Antibody Fv design against a DUF4476 domain-containing protein

The target is a DUF4476 domain-containing protein from Adineta steineri.

Target sequence (residues written without a prefix): MNSYIFNNLINFSGKNGSIAEKLEIMKIAIGACGGITTSQLVQLMQFLPSDDDKLELAKTAYGYVRDPDSYYTNVGEAFSYDDTQAQLHAYIHRY

Starting Fv (H: for heavy and L: for light, each chain numbered sequentially): VH: EVQLVESGGGLVKPGGSLKLSCTASGFTFSFRQMSWVRQTPEKRLEWVAFINANSNLKYYPDTVKGRFTISRDNAENTLYLQMSSLKSEDTAIYYCARTNHFEREYWGLGTTLTVSS VL: DIQMTQSPSSLSASLGGRVTITCKASQDVSKVVAWYQHKPGKGPRLLIHYTSNRPPGIPSRFSGSGSGRDYSFSISNLEPEDVATYYCLQYYYLSSFGAGTKLELK

Here is the predicted structure of the unmutated complex.
């Protein structure tokens, strides 16, 4: 994601507002901007208070990650629970 | 294991300045939001600074805005709090905290600032 | 600013008992509430986040519930190590701590 667009998204995510709305705007921006790094994704996830919301964003972002070899390691660190990390692993390998 | 170690506390006169440091280990510091929280002598907890991973987003409560500056050195895994124009009400134990959506997941042991004539 | 009104300010209870602490937010905080334990000479310890979720290593005798503006935290099967001060936190926007509840054993 372009750093100007990313910094604007971070500023929006840090403002007072609905968590559900922030999550939806993050998902739209990832899809619209043609890709995201795992570092950028982890930074966005830290503005979501629950592992359920973090997991939803991580799943949505999976196909848009520019550094896919780092995805599971870097994104897994952002969760509070081993169960959430296991759910992400199952999603990635569901085929 | 996550470890956060604060240092730099001490005794300072009103109007003085002091810089606190916090060294971090056991996690990828450069990916994480960080904050400073203080416990007053009255046993109240108050946040005093927030910084995101890239330092492009910083927040302060009105009580310290303009006097306190949070910063970080991601290469040295270190968080800082520069405090100036210190007042007696700034007397507290200052904690470094790893932060997730303004929540403080892990805390250090604290470093004590005393502002007294 | 979002205020957290925590009650009671102190509690006294017996070993093996159960206690409940409450916090009321000045606005709807959408379950974005955490609970901390603080003992002298240590940093605060996160016990519960997002109203009811326990981080790894937190015993199941710690629990939380609530929604909207009204939140509760309970300790069951009280143990000697539970003697501490407990704080609620809203972290929906920025953060605000409750005033704390000092727990003592009878």

Every structure and binding outcome here comes from computational prediction, not from measurement.

1. The swap H:Q33F in CDR-H1 is predicted to improve binding over the starting design. The glutamine lies against Q46 and F47 on a target helix and hydrogen-bonds to Q46 through its backbone. Phenylalanine keeps these contacts and extends the packing to Q43, although H:N54 loses its hydrogen bond to that residue. A broad ring probably covers this partly nonpolar surface better than an amide does. This variant becomes the template, the best design so far, on which further swaps are made.

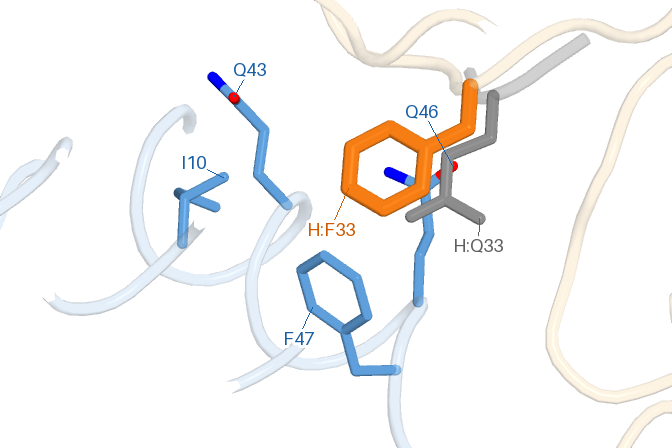
H:Q33F, with the old side chain in gray, the new one in orange and target residues I10, Q43, Q46 and F47 in blue. These views use one predicted model apiece and draw its polar contacts as dashes; the description keeps to bonds found in a majority of the models.

2. Pairing H:Y59F in CDR-H2 with L:N53K in CDR-L2 leaves predicted affinity about the same. Without its hydroxyl, H:59 trades a hydrogen bond to the G14 backbone for packing on G14. L:53 only grazes Y81 as either asparagine or lysine. Elsewhere, H:N56 gains a hydrogen bond to N7. The hydroxyl looks dispensable, though the two swaps could offset each other. Neither is kept.

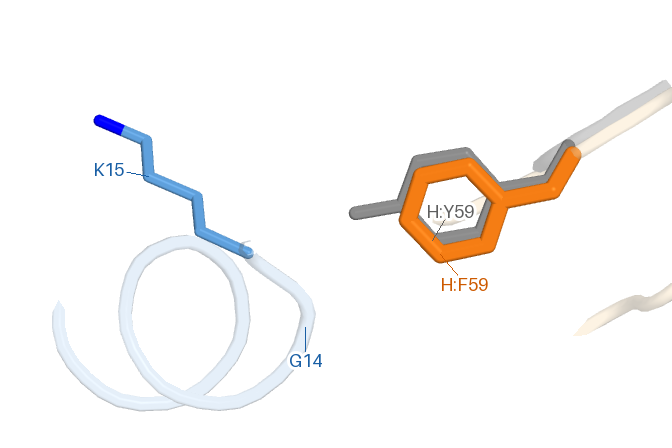
H:Y59F beside target residues G14 and K15.

3. L:P55H, in CDR-L2, makes no appreciable difference in silico. The proline just brushes Y81, and the histidine has no lasting contact with the target. Little seems to be at stake at this edge of the interface, and the template stands.

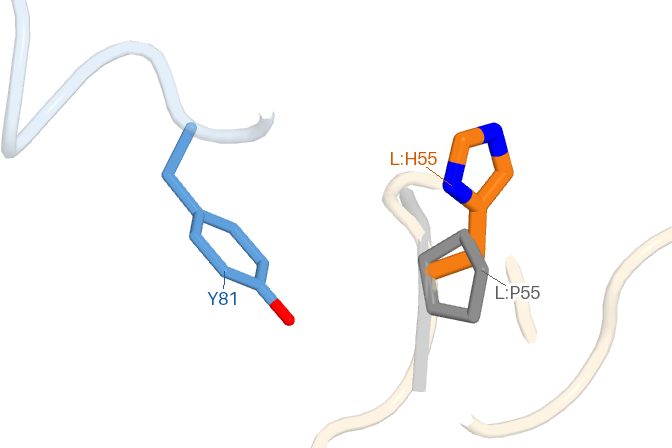
L:P55H near target residue Y81.

4. The variant with L:H49I in the framework and L:Y92L in CDR-L3 is expected to be a weaker binder and is set aside. The histidine hydrogen-bonds to Y81, whereas isoleucine scarcely reaches it. At L:92, a hydrogen bond to the G17 backbone gives way to leucine packing on I19. Both swaps remove polar partners for target loops, but either could be responsible for the decline.

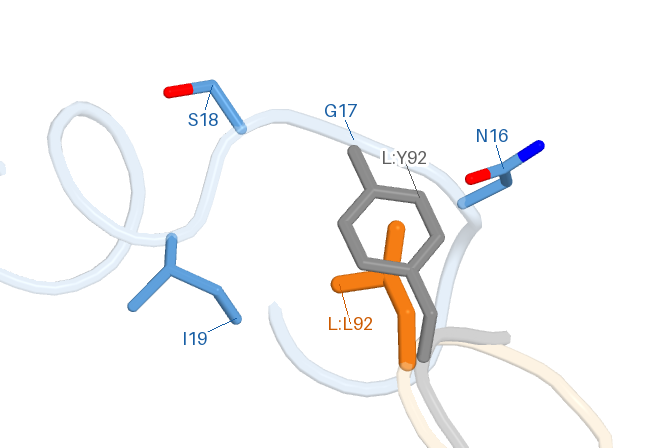
L:Y92L with target residues N16, G17, S18 and I19.

5. H:N54D, in CDR-H2, is predicted to leave binding essentially unchanged, so the template stays. Asparagine and aspartate are similar in shape, and both merely skim F6 and Q43, which may be why the added charge matters so little. The bond from H:N56 to N7 appears again; having turned up with unrelated swaps, it says little about this one.

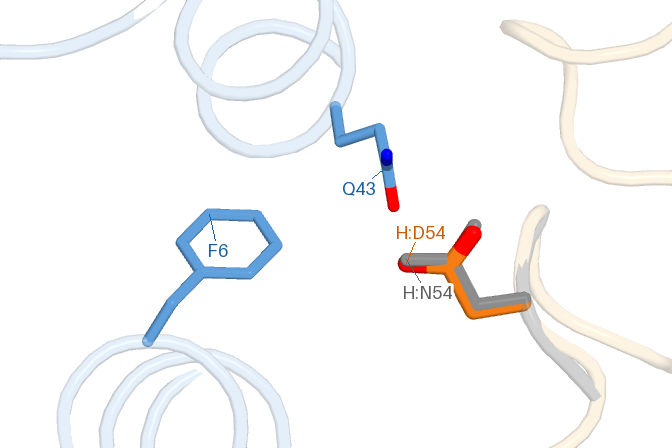
H:N54D near target residues F6 and Q43.

6. With H:N54Y and the CDR-L2 swap L:R54Q, the design performs on a par with the template in silico. The tyrosine turns a glancing contact into packing on F6 and Q43 and hydrogen-bonds to S39. L:Q54 makes a backbone hydrogen bond to Y81, which the arginine hardly touches. H:N52 also bonds to Q43, and H:N56 to N7. These extra contacts do not explain the flat result, a reminder that a busier interface need not be a better one. The swaps are not retained.

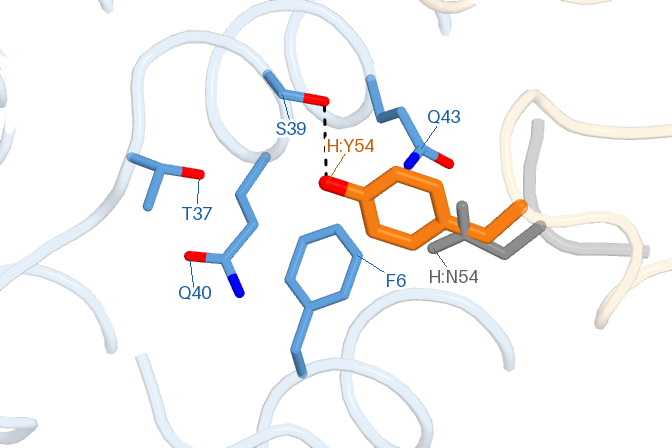
H:N54Y among target residues F6, S39, Q40 and Q43.

7. Combining H:H101M in CDR-H3 with L:Y93N in CDR-L3 is expected to reduce affinity sharply. In the template, the histidine packs on L48 and P49. Methionine instead rests on F47 and P49 and makes a backbone-to-backbone hydrogen bond with Q46. The smaller L:N93 keeps the tyrosine's contact with N16 but not with K15. H:L57 also leaves F47, while H:N56 bonds to N7. Losing two rings may loosen the fit, but their effects cannot be separated. The variant is dropped.

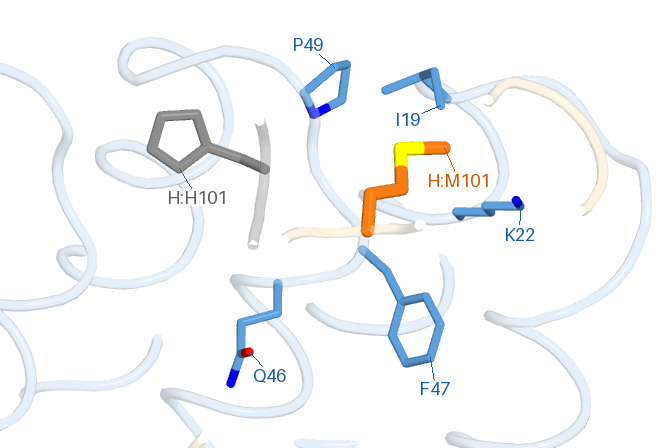
H:H101M with target residues I19, Q46, F47 and P49, the old binder being overlaid on the new pose.

8. For H:F31L, in CDR-H1, predicted binding holds level. Leucine preserves the packing on S39 and N74 and the backbone hydrogen bond to Q46, giving up the phenylalanine's contact with V42. The bonds from H:N52 to Q43 and from H:N56 to N7 appear as well. A smaller hydrophobic side chain apparently suffices here, but the template is unchanged.

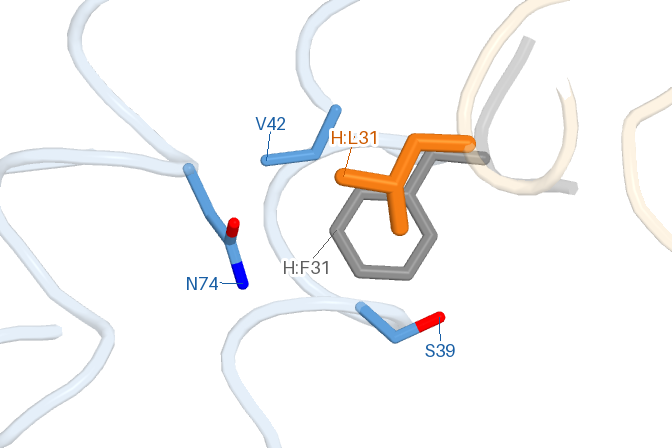
H:F31L against target residues S39, V42 and N74.

9. H:F31L together with L:N53K outperforms the template in silico. Leucine again keeps S39, N74 and the backbone bond to Q46 while releasing V42, and the lysine, like the asparagine, only grazes Y81. H:N52 and H:N56 bond to Q43 and N7 as in variant 8, and the H:T28 backbone now hydrogen-bonds to E77. That bond may help, but the contacts at the swapped positions do not account for the gain. Since H:F31L is neutral alone and L:N53K is neutral alongside H:Y59F, the credit belongs to the pair. Both swaps enter the template.

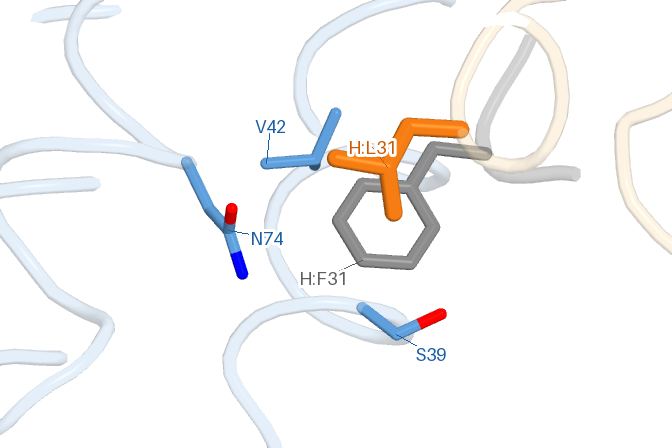
H:F31L with target residues S39, V42 and N74.

10. L:Y92D is predicted to impair binding and is not adopted. The tyrosine hydrogen-bonds to the G17 backbone and packs on I19, while aspartate retains only a faint touch on I19. A negative charge beside a hydrophobic side chain may be hard to accommodate, since it gives up water without finding a partner.

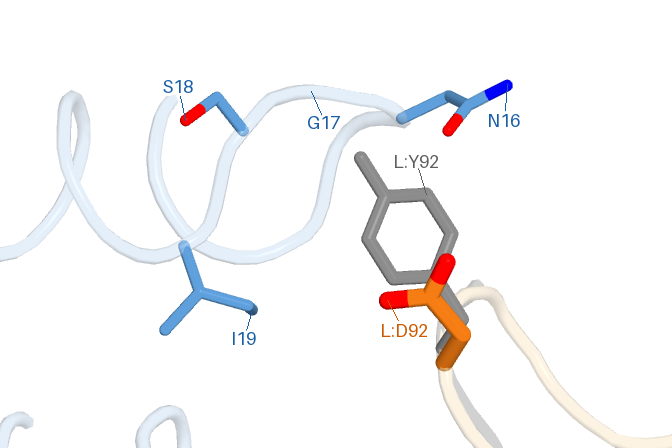
L:Y92D beside target residues N16, G17, S18 and I19.

11. At the same position, L:Y92Q is expected to bind about as well as the template, which stays in place. Glutamine maintains no contact with the target, so the tyrosine's interactions with G17 and I19 appear expendable. This suggests that the penalty in variant 10 comes more from introducing aspartate than from removing the ring.

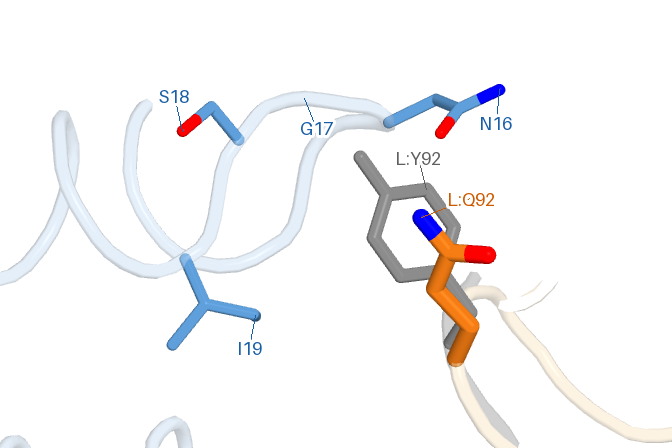
L:Y92Q near target residues N16, G17, S18 and I19.

12. The double swap L:Y92F and L:Y93P underperforms in silico. Phenylalanine packs on N16 and G17, losing the tyrosine's hydrogen bond and its contact with I19. At L:93, packing on K15 and N16 is replaced by proline against G14, and H:H101 loses its bond to the F47 backbone. Proline restricts the backbone and may reshape CDR-L3, although it is not tested alone. Both tyrosines stay.

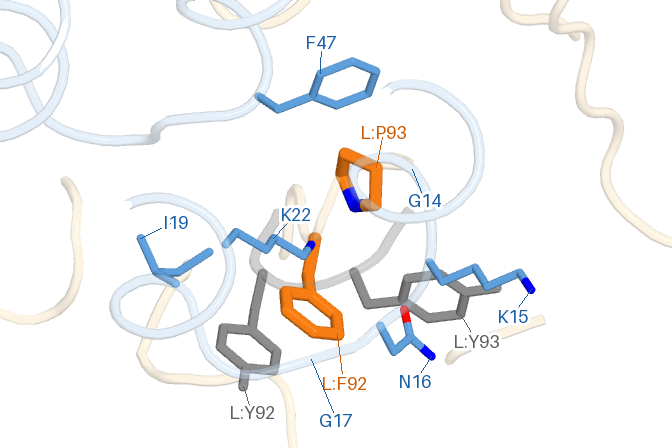
L:Y92F and L:Y93P with target residues G14, K15, N16, G17 and I19.

13. H:H101Q has little effect on predicted affinity. In the current template, the histidine packs on F47, L48 and P49, hydrogen-bonds to the F47 backbone and pairs its own backbone with that of Q46. Glutamine keeps the backbone pairing and the packing on F47 and P49, so the ring itself seems optional. The methionine in variant 7 makes those contacts too, so they do not guarantee a good outcome. The template keeps histidine.

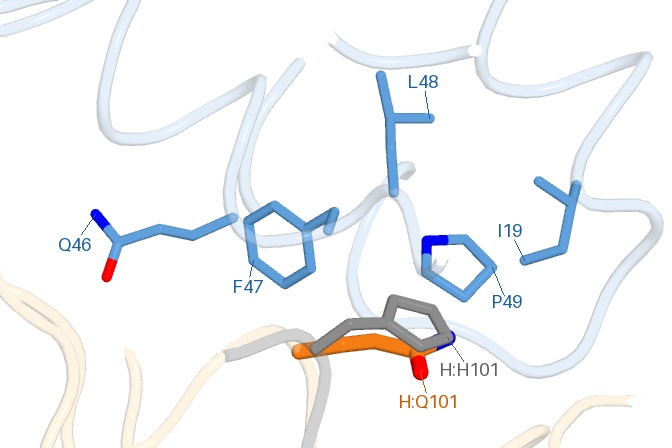
H:H101Q beside target residues Q46, F47, L48 and P49.

14. L:S52N, in CDR-L2, is predicted neither to improve nor to impair binding. Neither side chain engages the target consistently, so exchanging one small polar residue for another has little to act on. The serine remains.

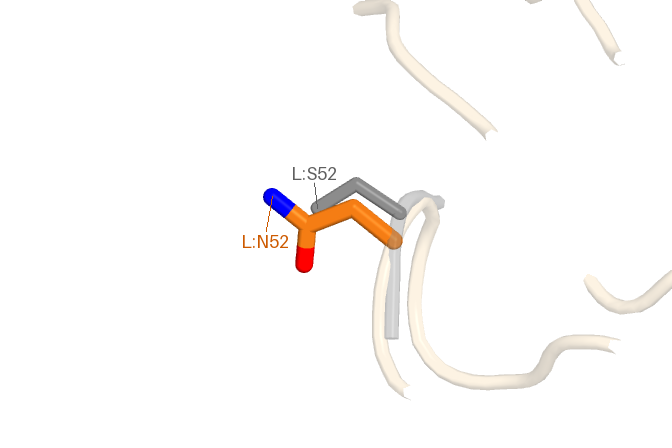
L:S52N, with no target residue close enough to be drawn.

15. The CDR-L3 swap L:Y91R is expected to make a far weaker binder and is discarded. Tyrosine packs on P49, whereas arginine finds no stable partner on the target. The damage spreads to the heavy chain: H:R32 and the H:H101 backbone lose their hydrogen bonds to Q46, and H:N100 loses its bond to K54. New contacts from H:E103 to S80 and Y81 do not compensate. Aromatic rings pack well against proline, and this one probably also helps seat the neighboring loops, a job poorly suited to a flexible, charged side chain.

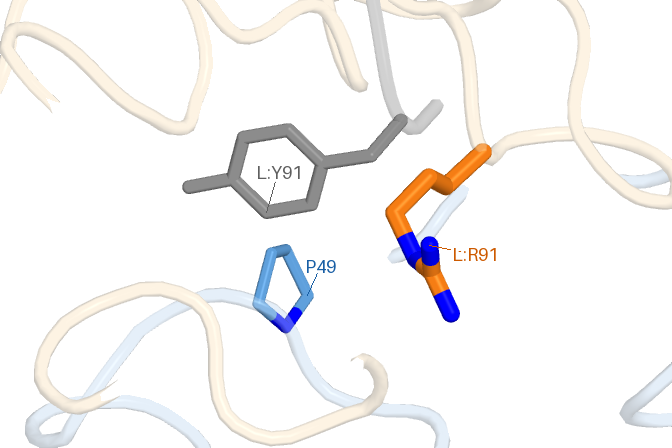
L:Y91R next to target residue P49.

16. H:H101Q with H:E105Q, both in CDR-H3, is expected to reduce affinity. This time H:Q101 only packs on F47, without the histidine's hydrogen bonds or its contacts with L48 and P49. The H:T28 backbone bond to E77 and the L:Y92 packing on I19 also disappear. Because H:H101Q alone is tolerated, H:E105Q or the combination is implicated. H:105 has no persistent target contact in either form, so the effect may be indirect, perhaps through loop shape. Neither swap is carried forward.

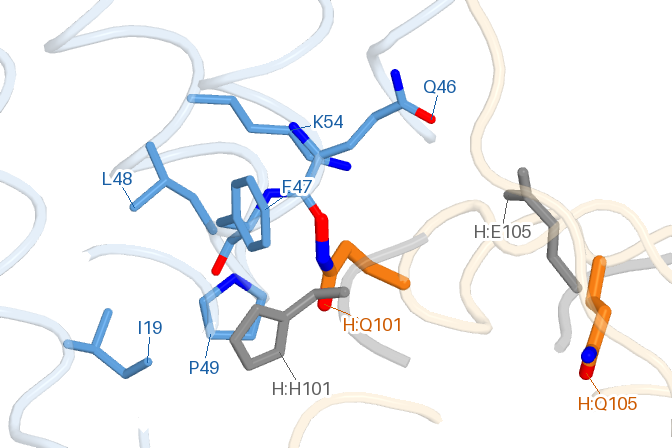
H:H101Q and H:E105Q with target residues Q46, F47, L48, P49 and K54.

17. H:N52Y in CDR-H2, paired with L:Y92V, is predicted to impair binding severely. The new tyrosine packs on F47 in place of the asparagine's hydrogen bond to Q43, and valine loses the contacts with G17 and I19. H:R32 also comes away from Q46, and H:Y59 stops packing on G14. Since L:92 can lose its contacts harmlessly, crowding by the larger H:52 is plausible, but valine may carry its own cost. The template is retained.

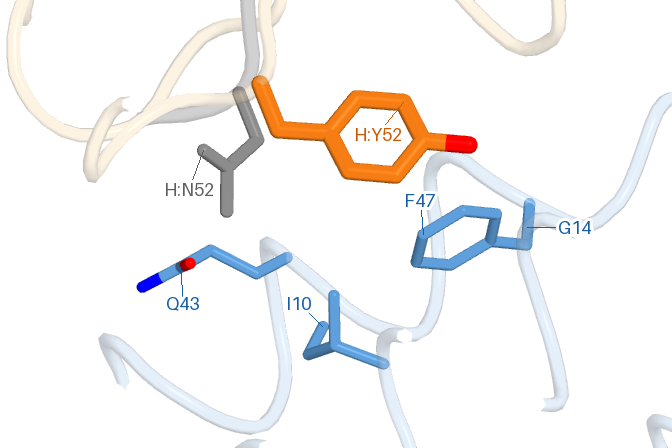
H:N52Y among target residues I10, G14, Q43 and F47.

18. A variant carrying H:H101Q and the CDR-L3 swap L:L94Y underperforms in silico and is not kept. Glutamine makes the same contacts as in variant 13. L:L94 does not engage the target, and its tyrosine replacement just reaches G14. Meanwhile H:Y59 loses both its bond and its packing at G14, and H:L57 leaves F47, although L:Y92 gains packing on G17. As H:H101Q is neutral alone, the bulkier L:94 may be displacing CDR-H2.

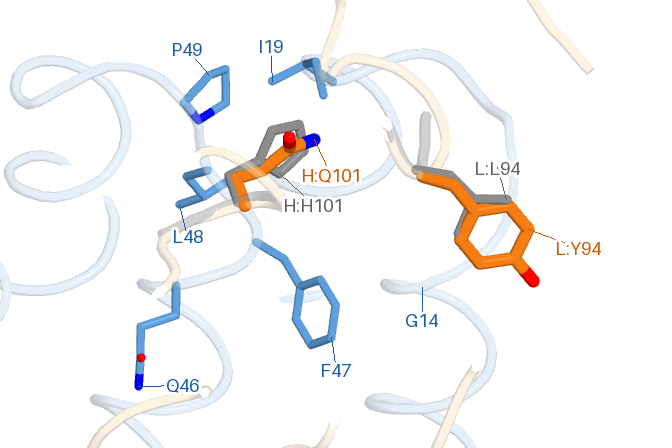
H:H101Q and L:L94Y with target residues G14, Q46, F47, L48 and P49.

The best design overall is variant 9, which carries H:F31L, H:Q33F and L:N53K. Its modelled interface is confident, and it is expected to be a stronger binder than the starting Fv.

Final sequence: VH: EVQLVESGGGLVKPGGSLKLSCTASGFTFSLRFMSWVRQTPEKRLEWVAFINANSNLKYYPDTVKGRFTISRDNAENTLYLQMSSLKSEDTAIYYCARTNHFEREYWGLGTTLTVSS VL: DIQMTQSPSSLSASLGGRVTITCKASQDVSKVVAWYQHKPGKGPRLLIHYTSKRPPGIPSRFSGSGSGRDYSFSISNLEPEDVATYYCLQYYYLSSFGAGTKLELK

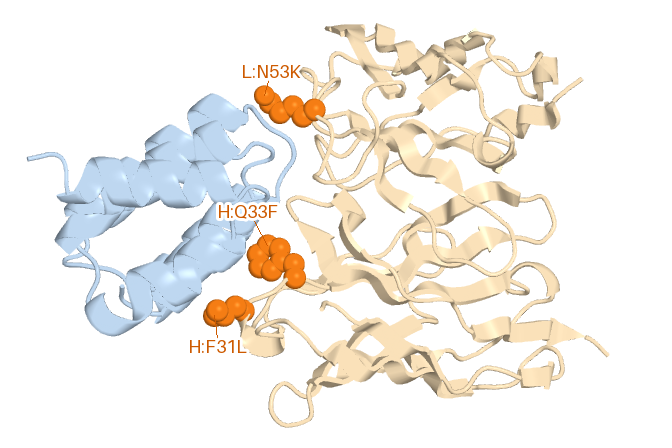
The final complex, with the target in pale blue, the binder in pale orange and the side chains that differ from the start as orange spheres.

Against this target, the predictions favor a binder centered on helical residues Q43, Q46 and F47 and the adjoining loop at P49. The clearest preferences are aromatic: phenylalanine over glutamine at H:33, covering the helix, and tyrosine over arginine at L:91, against P49. H:31 accepts either hydrophobic side chain tried, with leucine favored in combination with L:K53. H:101 suits histidine or, with no other change, glutamine.

Around this core, the best model has hydrogen bonds from H:R32 to Q46, H:N52 to Q43, H:N100 to K54 and L:H49 to Y81, along with packing of H:L57 on I10 and F47 and of L:Y93 on K15 and N16. These are sensible to preserve, though none is tested by a single swap. H:54, L:52 and L:55 tolerate the changes tried without any predicted gain, and L:92 accepts neutral, polar glutamine in place of tyrosine.

The predictions argue against arginine at L:91 and aspartate at L:92. On weaker evidence from paired swaps, they also discourage bulky rings at H:52 or L:94, isoleucine at L:49, methionine at H:101, glutamine at H:105, and asparagine or proline at L:93.